# An antibody against Methanocella ADP-ribose pyrophosphatase, residue by residue

The surface this antibody Fv covered on ADP-ribose pyrophosphatase from Methanocella was a patchwork of loops and strands. The loops mixed hydrophobic, polar and acidic side chains, while the strands contributed several arginines and lysines. All structures and binding changes here were computed from modelled interfaces, not measured.

Target sequence: MAVRFIVGCGAIVVGKDKKMLMVRQMVGYWAGRWIFPGGKLEMGETLEAAARREVLEETGCRFETVRQIGAYVSYDPDTTFEKQVVLVYYLGNYSGGTLVVGEGVIDSGWFSVDEIEAMAAKGEVPAILLKVMKDALYDQ

Starting antibody: VH: QVQLVQSGAEVKKPGASVKVSCKAFGYTFTKYIIHWVRQAPGQGLEWVGWIDPDDGSTKYAQKFQGRVTMTRDTSISTAYMELSRLRSDDTAVYYCARTYDDDGIGLLLVWGQGTMVTVSS VL: DIQMTQSPSSVSASVGDRVTIACRASQDIFYNLNWYQQRPGKAPQLLIYAAFALHSGVPSRFSGSGSGTDFTLTINSLQPEDFATYYCQQGKKTPLTFGGGTKLEIK

In silico complex, binder last:
Amino acid sequence: MAVRFIVGCGAIVVGKDKKMLMVRQMVGYWAGRWIFPGGKLEMGETLEAAARREVLEETGCRFETVRQIGAYVSYDPDTTFEKQVVLVYYLGNYSGGTLVVGEGVIDSGWFSVDEIEAMAAKGEVPAILLKVMKDALYDQ
Amino acid sequence: QVQLVQSGAEVKKPGASVKVSCKAFGYTFTKYIIHWVRQAPGQGLEWVGWIDPDDGSTKYAQKFQGRVTMTRDTSISTAYMELSRLRSDDTAVYYCARTYDDDGIGLLLVWGQGTMVTVSS
Amino acid sequence: DIQMTQSPSSVSASVGDRVTIACRASQDIFYNLNWYQQRPGKAPQLLIYAAFALHSGVPSRFSGSGSGTDFTLTINSLQPEDFATYYCQQGKKTPLTFGGGTKLEIK
């Protein structure tokens, strides 16, 4: 089977008390789990524009970009149609908007680093996102 | 409205083939996976496979590998499932179902009305 | 493949009753569990996704719970239109697999 590639774009949005914006995924491989907001790059979008759009759609929130954190690969050959996801994450500072549970998600909220680590230990946050968070914290 | 409309009931003899169609309305056909699921009379639901209408790639349940072929015609927004070398235990209602989106490929949101395929002597 | 075991296979109940249906996966599927309702002669319809999230338009008397391998669908205060067959389905991996179904009949 040919491997399919999807580009996912998202952001770690830092708000009050250095808490990070998260959403509970509605569908897909991580359904029911907490992730940083993001979604698929669309034709004609830049990576940063896609991240801003998805954060706004899912949470109602806007952010000012600090930097690109990096790009990551997520692949599980036994998923429903065996695609490889390239995940690009930005670090941003919350800049406005009222938090909502937006399109494509079943919950949203602000979590401390300690809360996210505890959630990941319980399988509620995918392990790859802990790596993204640590890269954000150790590389300004 | 988002809708899947399937071809009509079929009666076939053992050893024949059947090709069921599933026409999509109200959305961009190539953006969503189409699954095929069957249900024998009085029985539960059984996954047959899926097709990605964008590139035509497929995946089939092992028990159907070698007997099922899923295709599509993007010019008329239609998916097809062909099952060959039919046996009496292939008698079932065959459903097509569309996913929620790429992230919900295992979530069957929109179902066709079903196509009864009867295999008998 | 992920086996889905659903129980009971049938339930007789009256309008106004509370019914609980169980579904167990042979492997950890996290929250990738969906519930469908199928009325006689009709296609299945999505009821609950992500183990607990109600699909748009589904009455609040339906609820889902569980994660990992053990899941439950609960119907509070049954209505006449709820007498149907219910299927759980895992969406984590292909082949997609369904529970054997629970037929809910009028007592």
């Amino acid at each position: 089977m040919a491997v399919r590639f999807i580009v996912g774009c998202g952001a770690i949005v830092v708000g009050k008390d250095k808490k990070m914006l998260m959403v509970r995924q509605m569908v897909g491989y991580w359904a029911g789990r907490w992730i940083f907001p993001g979604g698929k790059l669309e034709m004609g979008e830049t990576l940063e524009a896609a991240a801003r759009r998805e954060v706004l759609e899912e949470t109602g929130c806007r952010f000012e970009t600090v930097r690109q954190i990096g790009a990551y690969v997520s692949y599980d050959p036994d998923t429903t149609f065996e695609k490889q996801v390239v995940l690009v994450y930005y670090l941003g500072n919350y800049s406005g908007g009222t938090l909502v549970v937006g399109e494509g998600v079943i919950d949203s909220g602000w979590f401390s680093v300690d809360e996210i680590e505890a959630m990941a230990a319980k399988g509620e946050v995918p392990a790859i996102l802990l790596k993204v968070m640590k890269d954000a914290l150790y590389d300004q | 409205q988002v809708q899947l409309v399937q071809s009509g009931a079929e009666v076939k003899k053992p050893g024949a083939s059947v090709k069921v169609s599933c026409k999509a309305f109200g959305y961009t056909f190539t953006k969503y996976i189409i699954h095929w699921v069957r249900q024998a009379p009085g029985q539960g639901l059984e996954w047959v496979g899926w097709i990605d209408p964008d590139d035509g790639s497929t995946k089939y349940a092992q028990k159907f590998q070698g007997r099922v072929t899923m295709t599509r015609d993007t010019s008329i927004s239609t998916a097809y499932m062909e099952l060959s070398r039919l046996r009496s235990d292939d008698t079932a209602v065959y459903y097509c179902a569309r996913t929620y989106d790429d992230d919900g490929i295992g979530l069957l949101l929109v179902w066709g009305q079903g196509t009864m395929v009867t295999v008998s002597s | 493949d992920i086996q889905m075991t659903q129980s009971p296979s049938s339930v007789s109940a009256s309008v106004g009753d509370r019914v609980t249906i169980a579904c167990r996966a042979s492997q950890d599927i996290f929250y990738n569990l969906n519930w469908y309702q199928q009325r006689p002669g009709k296609a299945p319809q999505l009821l609950i996704y992500a183990a607990f999230a109600l699909h748009s338009g589904v009455p609040s008397r339906f609820s889902g719970s569980g994660s990992g391998t053990d899941f439950t669908l609960t119907i509070n205060s049954l209505q006449p239109e709820d007498f149907a067959t219910y299927y759980c389905q895992q969406g984590k991996k292909t082949p997609l697999t369904f529970g054997g179904g629970t037929k809910l009949e009028i007592k």

Residues are numbered sequentially along each chain, not by an antibody scheme. Each design was built on, and compared with, the best so far, called the template.

## Light-chain CDR1 and heavy-chain CDR3

Light-chain Y31I replaced a tyrosine that hydrogen-bonded to target R24 and rested on target G32. Predicted binding was weaker. The complex could not be modelled reliably, but isoleucine has neither a hydroxyl nor a flat ring to lay over glycine, and either loss may have mattered.

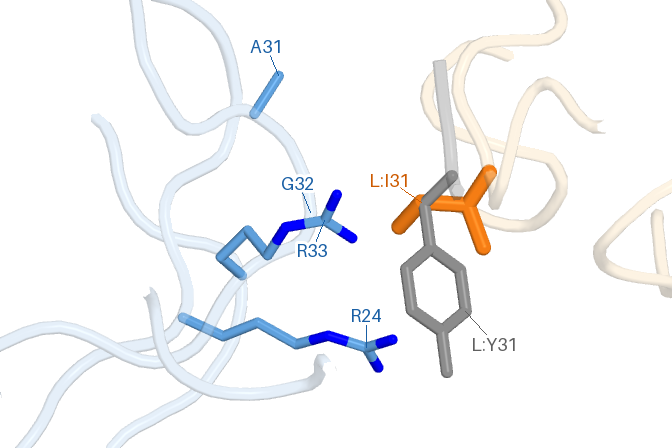
Light-chain Y31I beside target R24, G32 and R33, with the old side chain in gray, the new one in orange and target residues in blue. Here and below, any dashes link polar atoms that lie close in one sampled model; the text goes by what most predictions agree on, which may be fewer bonds.

Heavy-chain I33Q+Y100W changed a CDR1 isoleucine that grazed target R4 and a CDR3 tyrosine that lay against target V27. The pair was predicted to diminish binding. With no dependable structure and both substitutions made together, neither could be singled out.

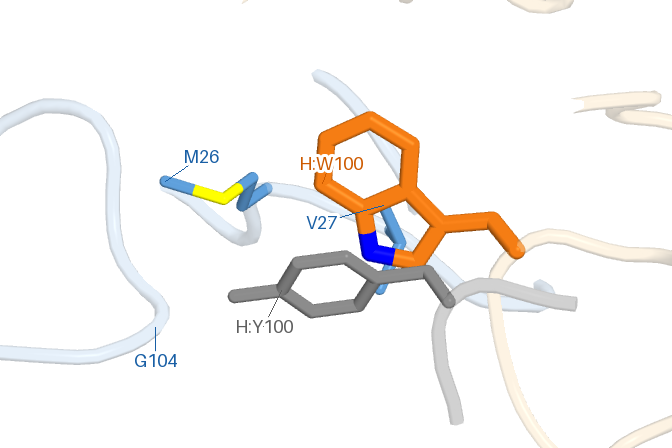
Heavy-chain Y100W near target M26 and V27.

Heavy-chain D103Y put an aromatic ring in place of an aspartate at the fringe of target G28, Y29 and K83. This design was predicted to bind more weakly. Its geometry was uncertain, leaving added bulk and lost charge as possible causes.

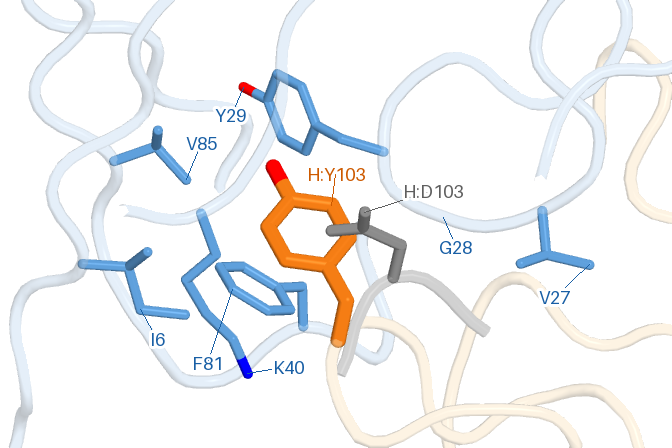
Heavy-chain D103Y among target G28, Y29, K40 and K83.

Heavy-chain Y100R exchanged the tyrosine on target V27 for arginine. The substitution was predicted to destabilize the complex. No trustworthy arrangement emerged, though a flexible, charged side chain is plausibly a poorer partner for valine than tyrosine is.

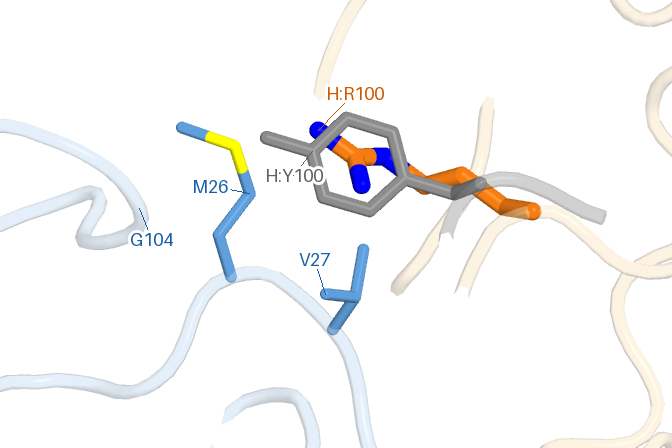
Heavy-chain Y100R with target M26 and V27.

Light-chain Y31T shortened the residue that met target R24 and G32 while retaining a hydroxyl. Predicted binding weakened, and the new contacts could not be assigned. Taken with isoleucine, threonine suggested that this site depended on tyrosine's reach or ring.

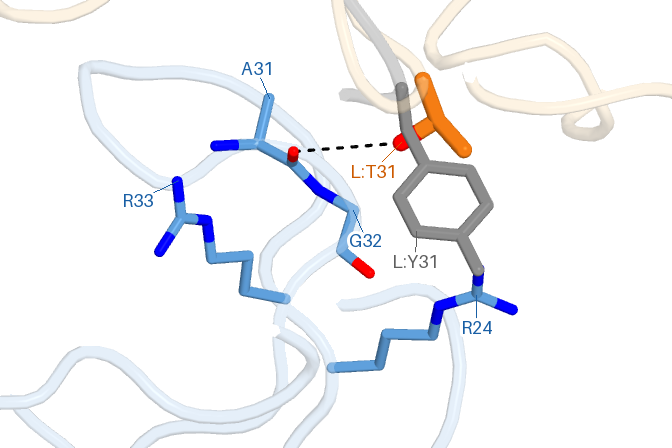
Light-chain Y31T next to target R24, G32 and R33.

Heavy-chain D102E lengthened an aspartate that formed a salt bridge with target K40 and hydrogen-bonded through its backbone to target K83. Predicted binding was essentially unchanged, so the template kept aspartate. Glutamate preserved the salt bridge but lost the hydrogen bond, hinting that charge mattered more than exact length.

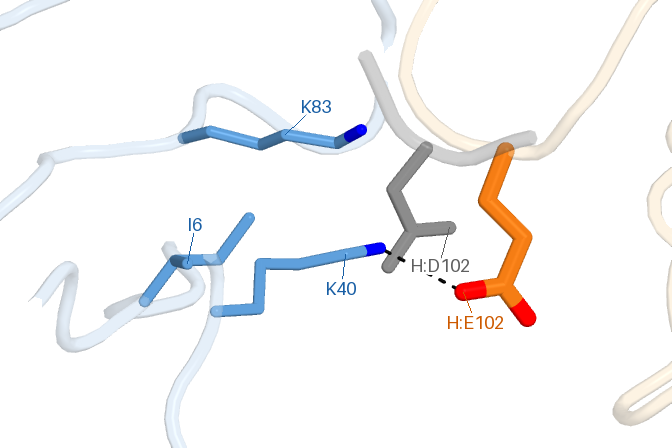
Heavy-chain D102E with target K40 and K83.

Heavy-chain D103S placed a small, neutral residue where aspartate skimmed target G28, Y29 and K83. It was predicted to diminish binding, and gave no reliable structure. Since large and small replacements had both fared worse, the missing carboxylate seemed a likelier cause than crowding alone.

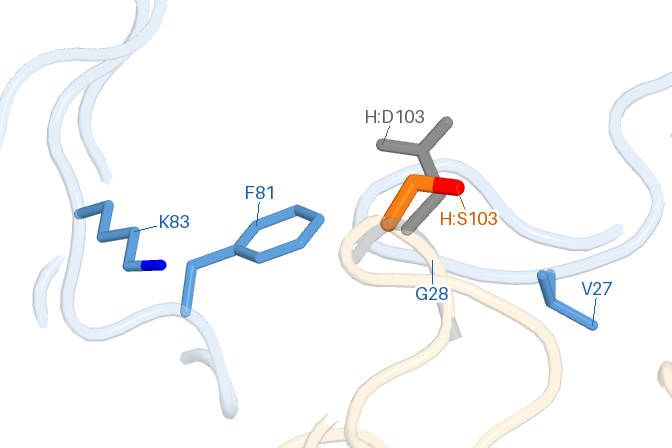
Heavy-chain D103S near target G28, F81 and K83.

Heavy-chain G106T added a side chain to a glycine in marginal contact with target T80. Weaker binding was predicted. The antibody's placement was unclear, but branched threonine may have restricted a loop shape that glycine allowed.

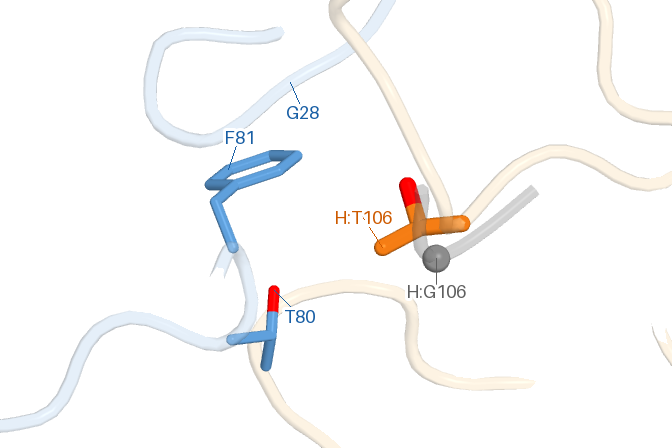
Heavy-chain G106T beside target G28, T80 and F81.

## Light-chain CDR3 and CDR1

Light-chain K92F replaced a lysine that only brushed target D78, T79 and T80. The substitution was predicted to boost binding, and this design became the template. The phenylalanine settled against target T79, and its backbone hydrogen-bonded to target T80. Elsewhere, light-chain A53 gained contact with target I106. The ring probably seated against the target loop better than a mobile lysine had.

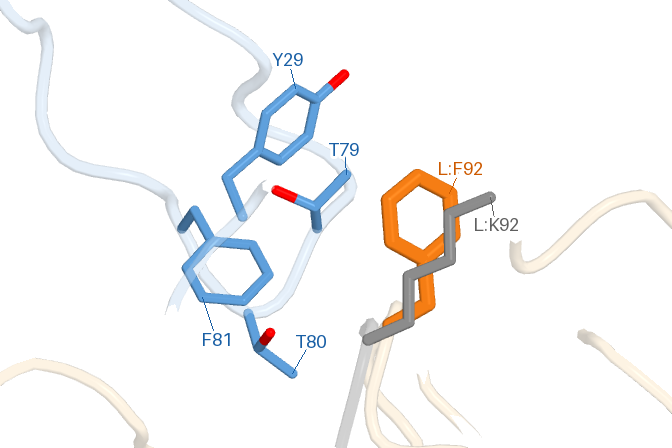
Light-chain K92F with target Y29, T79 and T80.

Light-chain F30Y added a hydroxyl to the ring lying against target R33. Predicted binding stayed about level, and the template was retained. Tyrosine made the same contact, so its hydroxyl apparently added little.

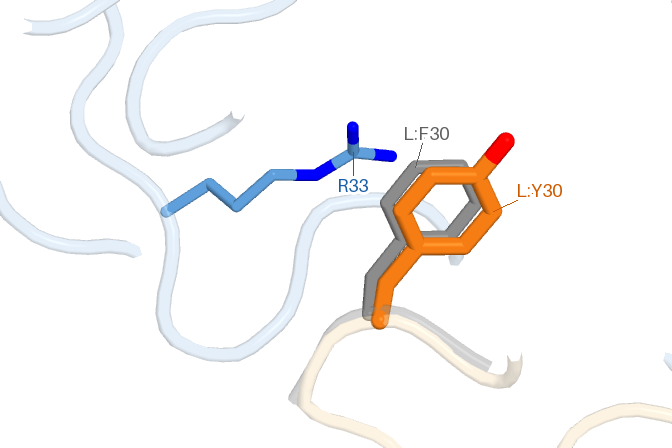
Light-chain F30Y alongside target R33.

## Heavy-chain CDR3 and the target loops

Heavy-chain I105P + light-chain F30L altered residues resting on target T80 and R33, respectively. The design was predicted to bind more weakly, and its interface could not be placed with confidence. Proline might have distorted the loop, or leucine might have covered the arginine less well, but the effects could not be separated.

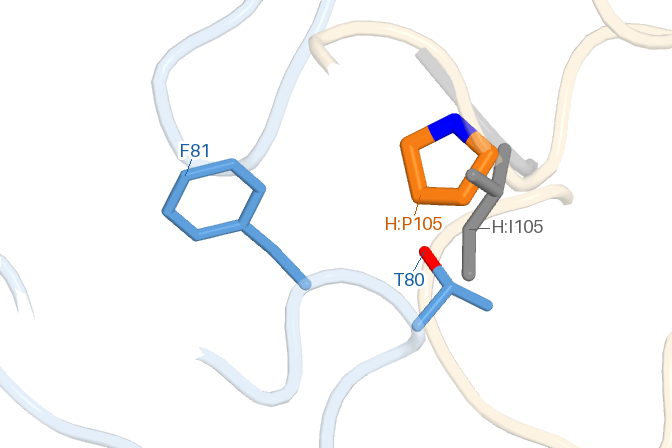
Heavy-chain I105P near target T80 and F81.

Heavy-chain D101I swapped an aspartate that scarcely reached target V27 for a hydrophobic residue. Predicted binding was far weaker. No reliable model resulted, and the faint original contact did not explain so large a drop. The aspartate may have helped hold CDR3 in shape.

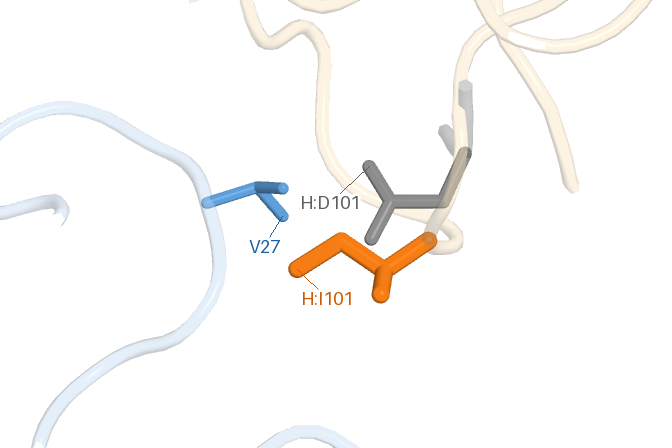
Heavy-chain D101I beside target V27.

Heavy-chain I105S traded the isoleucine against target T80 for a small polar residue. It was predicted to stabilize the complex and joined light-chain K92F in the template. Serine itself only grazed target V27, G28, T80 and F81. However, heavy-chain K59 now leaned on target E82, the heavy-chain D103 backbone hydrogen-bonded to target K83, and light-chain T94 pressed against target T80. Light-chain F92 lost a backbone hydrogen bond to target T80. The smaller side chain perhaps let its neighbours settle closer overall.

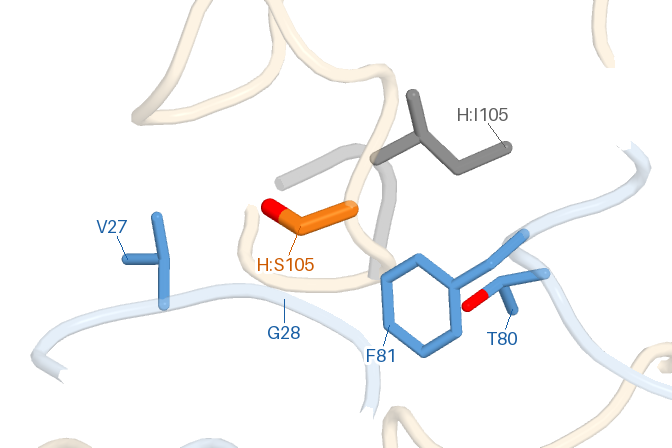
Heavy-chain I105S among target V27, G28, T80 and F81.

## The CDR2 loops and light-chain CDR1

Heavy-chain W50I + light-chain F30Y changed a tryptophan with no consistent target contact and the phenylalanine on target R33. This design was predicted to bind far more tightly, and both substitutions entered the template.

Heavy-chain I50 nestled against target T80 and F81, while light-chain Y30 stayed on target R33. Heavy-chain D52 and S57 also closed in on target F81. Heavy-chain K59 left target E82 for a salt bridge with target D78, and heavy-chain D103 lost its backbone bond to target K83. Because light-chain F30Y alone had been neutral on an earlier template, heavy-chain W50I was the likelier driver, perhaps by making room for target F81.

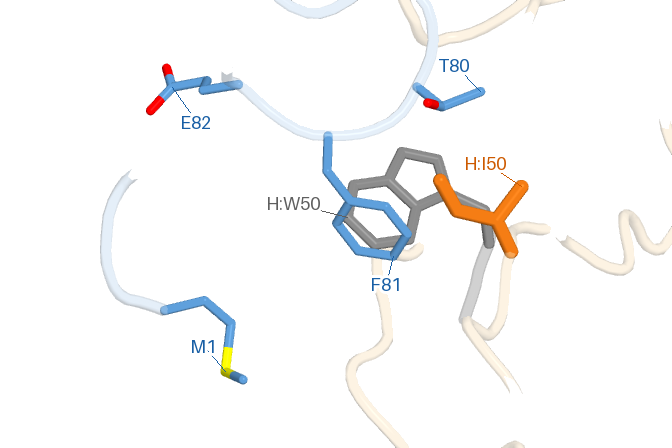
Heavy-chain W50I with target T80, F81 and E82.

Light-chain A53V enlarged an alanine that sat against target I106. The substitution was predicted to diminish binding. Valine still touched that isoleucine, but light-chain Y49 no longer did, and light-chain T94 lost a hydrogen bond to the backbone of target D78. The extra bulk may have nudged the light chain out of position.

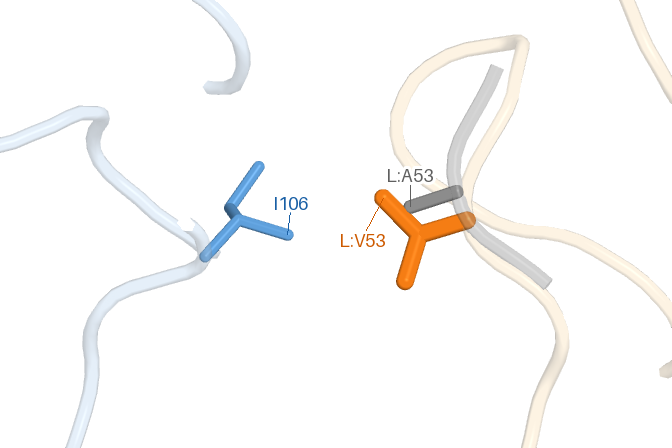
Light-chain A53V next to target I106.

Light-chain Y30N replaced the ring on target R33 with a short amide. Predicted binding was weaker. Asparagine still met the arginine, so the contacts alone did not explain the result, although a ring probably offered a broader surface.

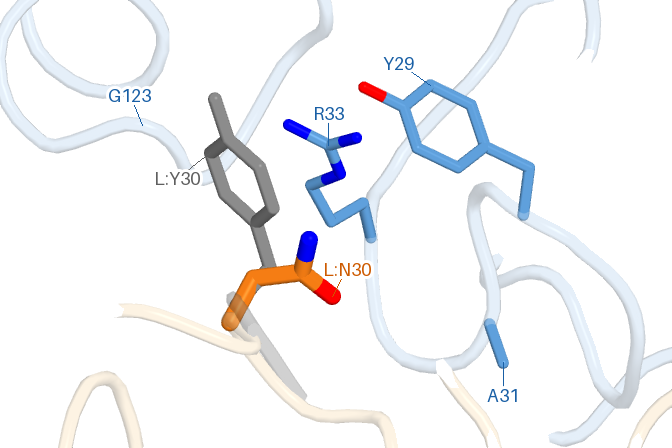
Light-chain Y30N near target Y29, A31, R33 and G123.

## The whole interface

The best design overall carried heavy-chain W50I+I105S and light-chain F30Y+K92F. Its predicted binding was far stronger than the starting antibody's, and its interface was modelled with confidence.

Final antibody: VH: QVQLVQSGAEVKKPGASVKVSCKAFGYTFTKYIIHWVRQAPGQGLEWVGIIDPDDGSTKYAQKFQGRVTMTRDTSISTAYMELSRLRSDDTAVYYCARTYDDDGSGLLLVWGQGTMVTVSS VL: DIQMTQSPSSVSASVGDRVTIACRASQDIYYNLNWYQQRPGKAPQLLIYAAFALHSGVPSRFSGSGSGTDFTLTINSLQPEDFATYYCQQGFKTPLTFGGGTKLEIK

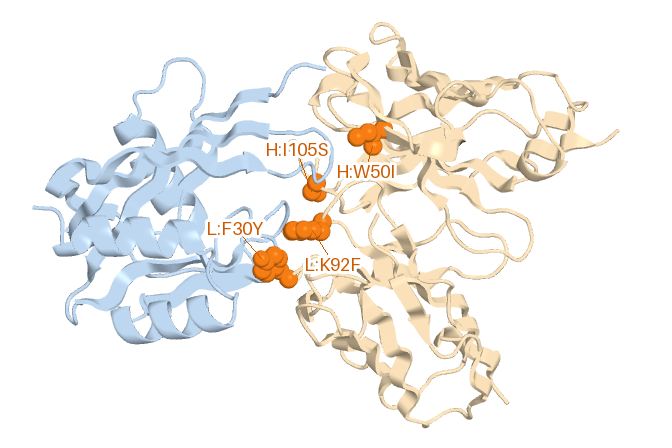
The final complex, with the target in pale blue, the antibody in pale orange and side chains that differ from the start as orange spheres.

Along the target loop from D78 to F81, the predictions favored a close fit without excess bulk: a compact hydrophobic residue at heavy-chain 50 and a small serine at heavy-chain 105. Heavy-chain K59 and light-chain T94 held target D78, while heavy-chain D52 and D55 paired with target R4. Phenylalanine was preferred to lysine at light-chain 92, where it rested on target Y29 in the final model.

Around target G32 and R33, the predictions favored aromatic rings, with tyrosine at light-chain 31 and either tyrosine or phenylalanine at light-chain 30. Target I106 suited a small alanine at light-chain 53, alongside light-chain Y49 and F52.

In heavy-chain CDR3, they favored keeping Y100 against target V27, glycine at 106 and the acidic run from 101 to 103, whose D103 supplied the final salt bridge to target K40. The changes they argued against were removing the acids at heavy-chain 101 or 103, stripping the light-chain CDR1 rings, and adding bulk at heavy-chain 106 or light-chain 53.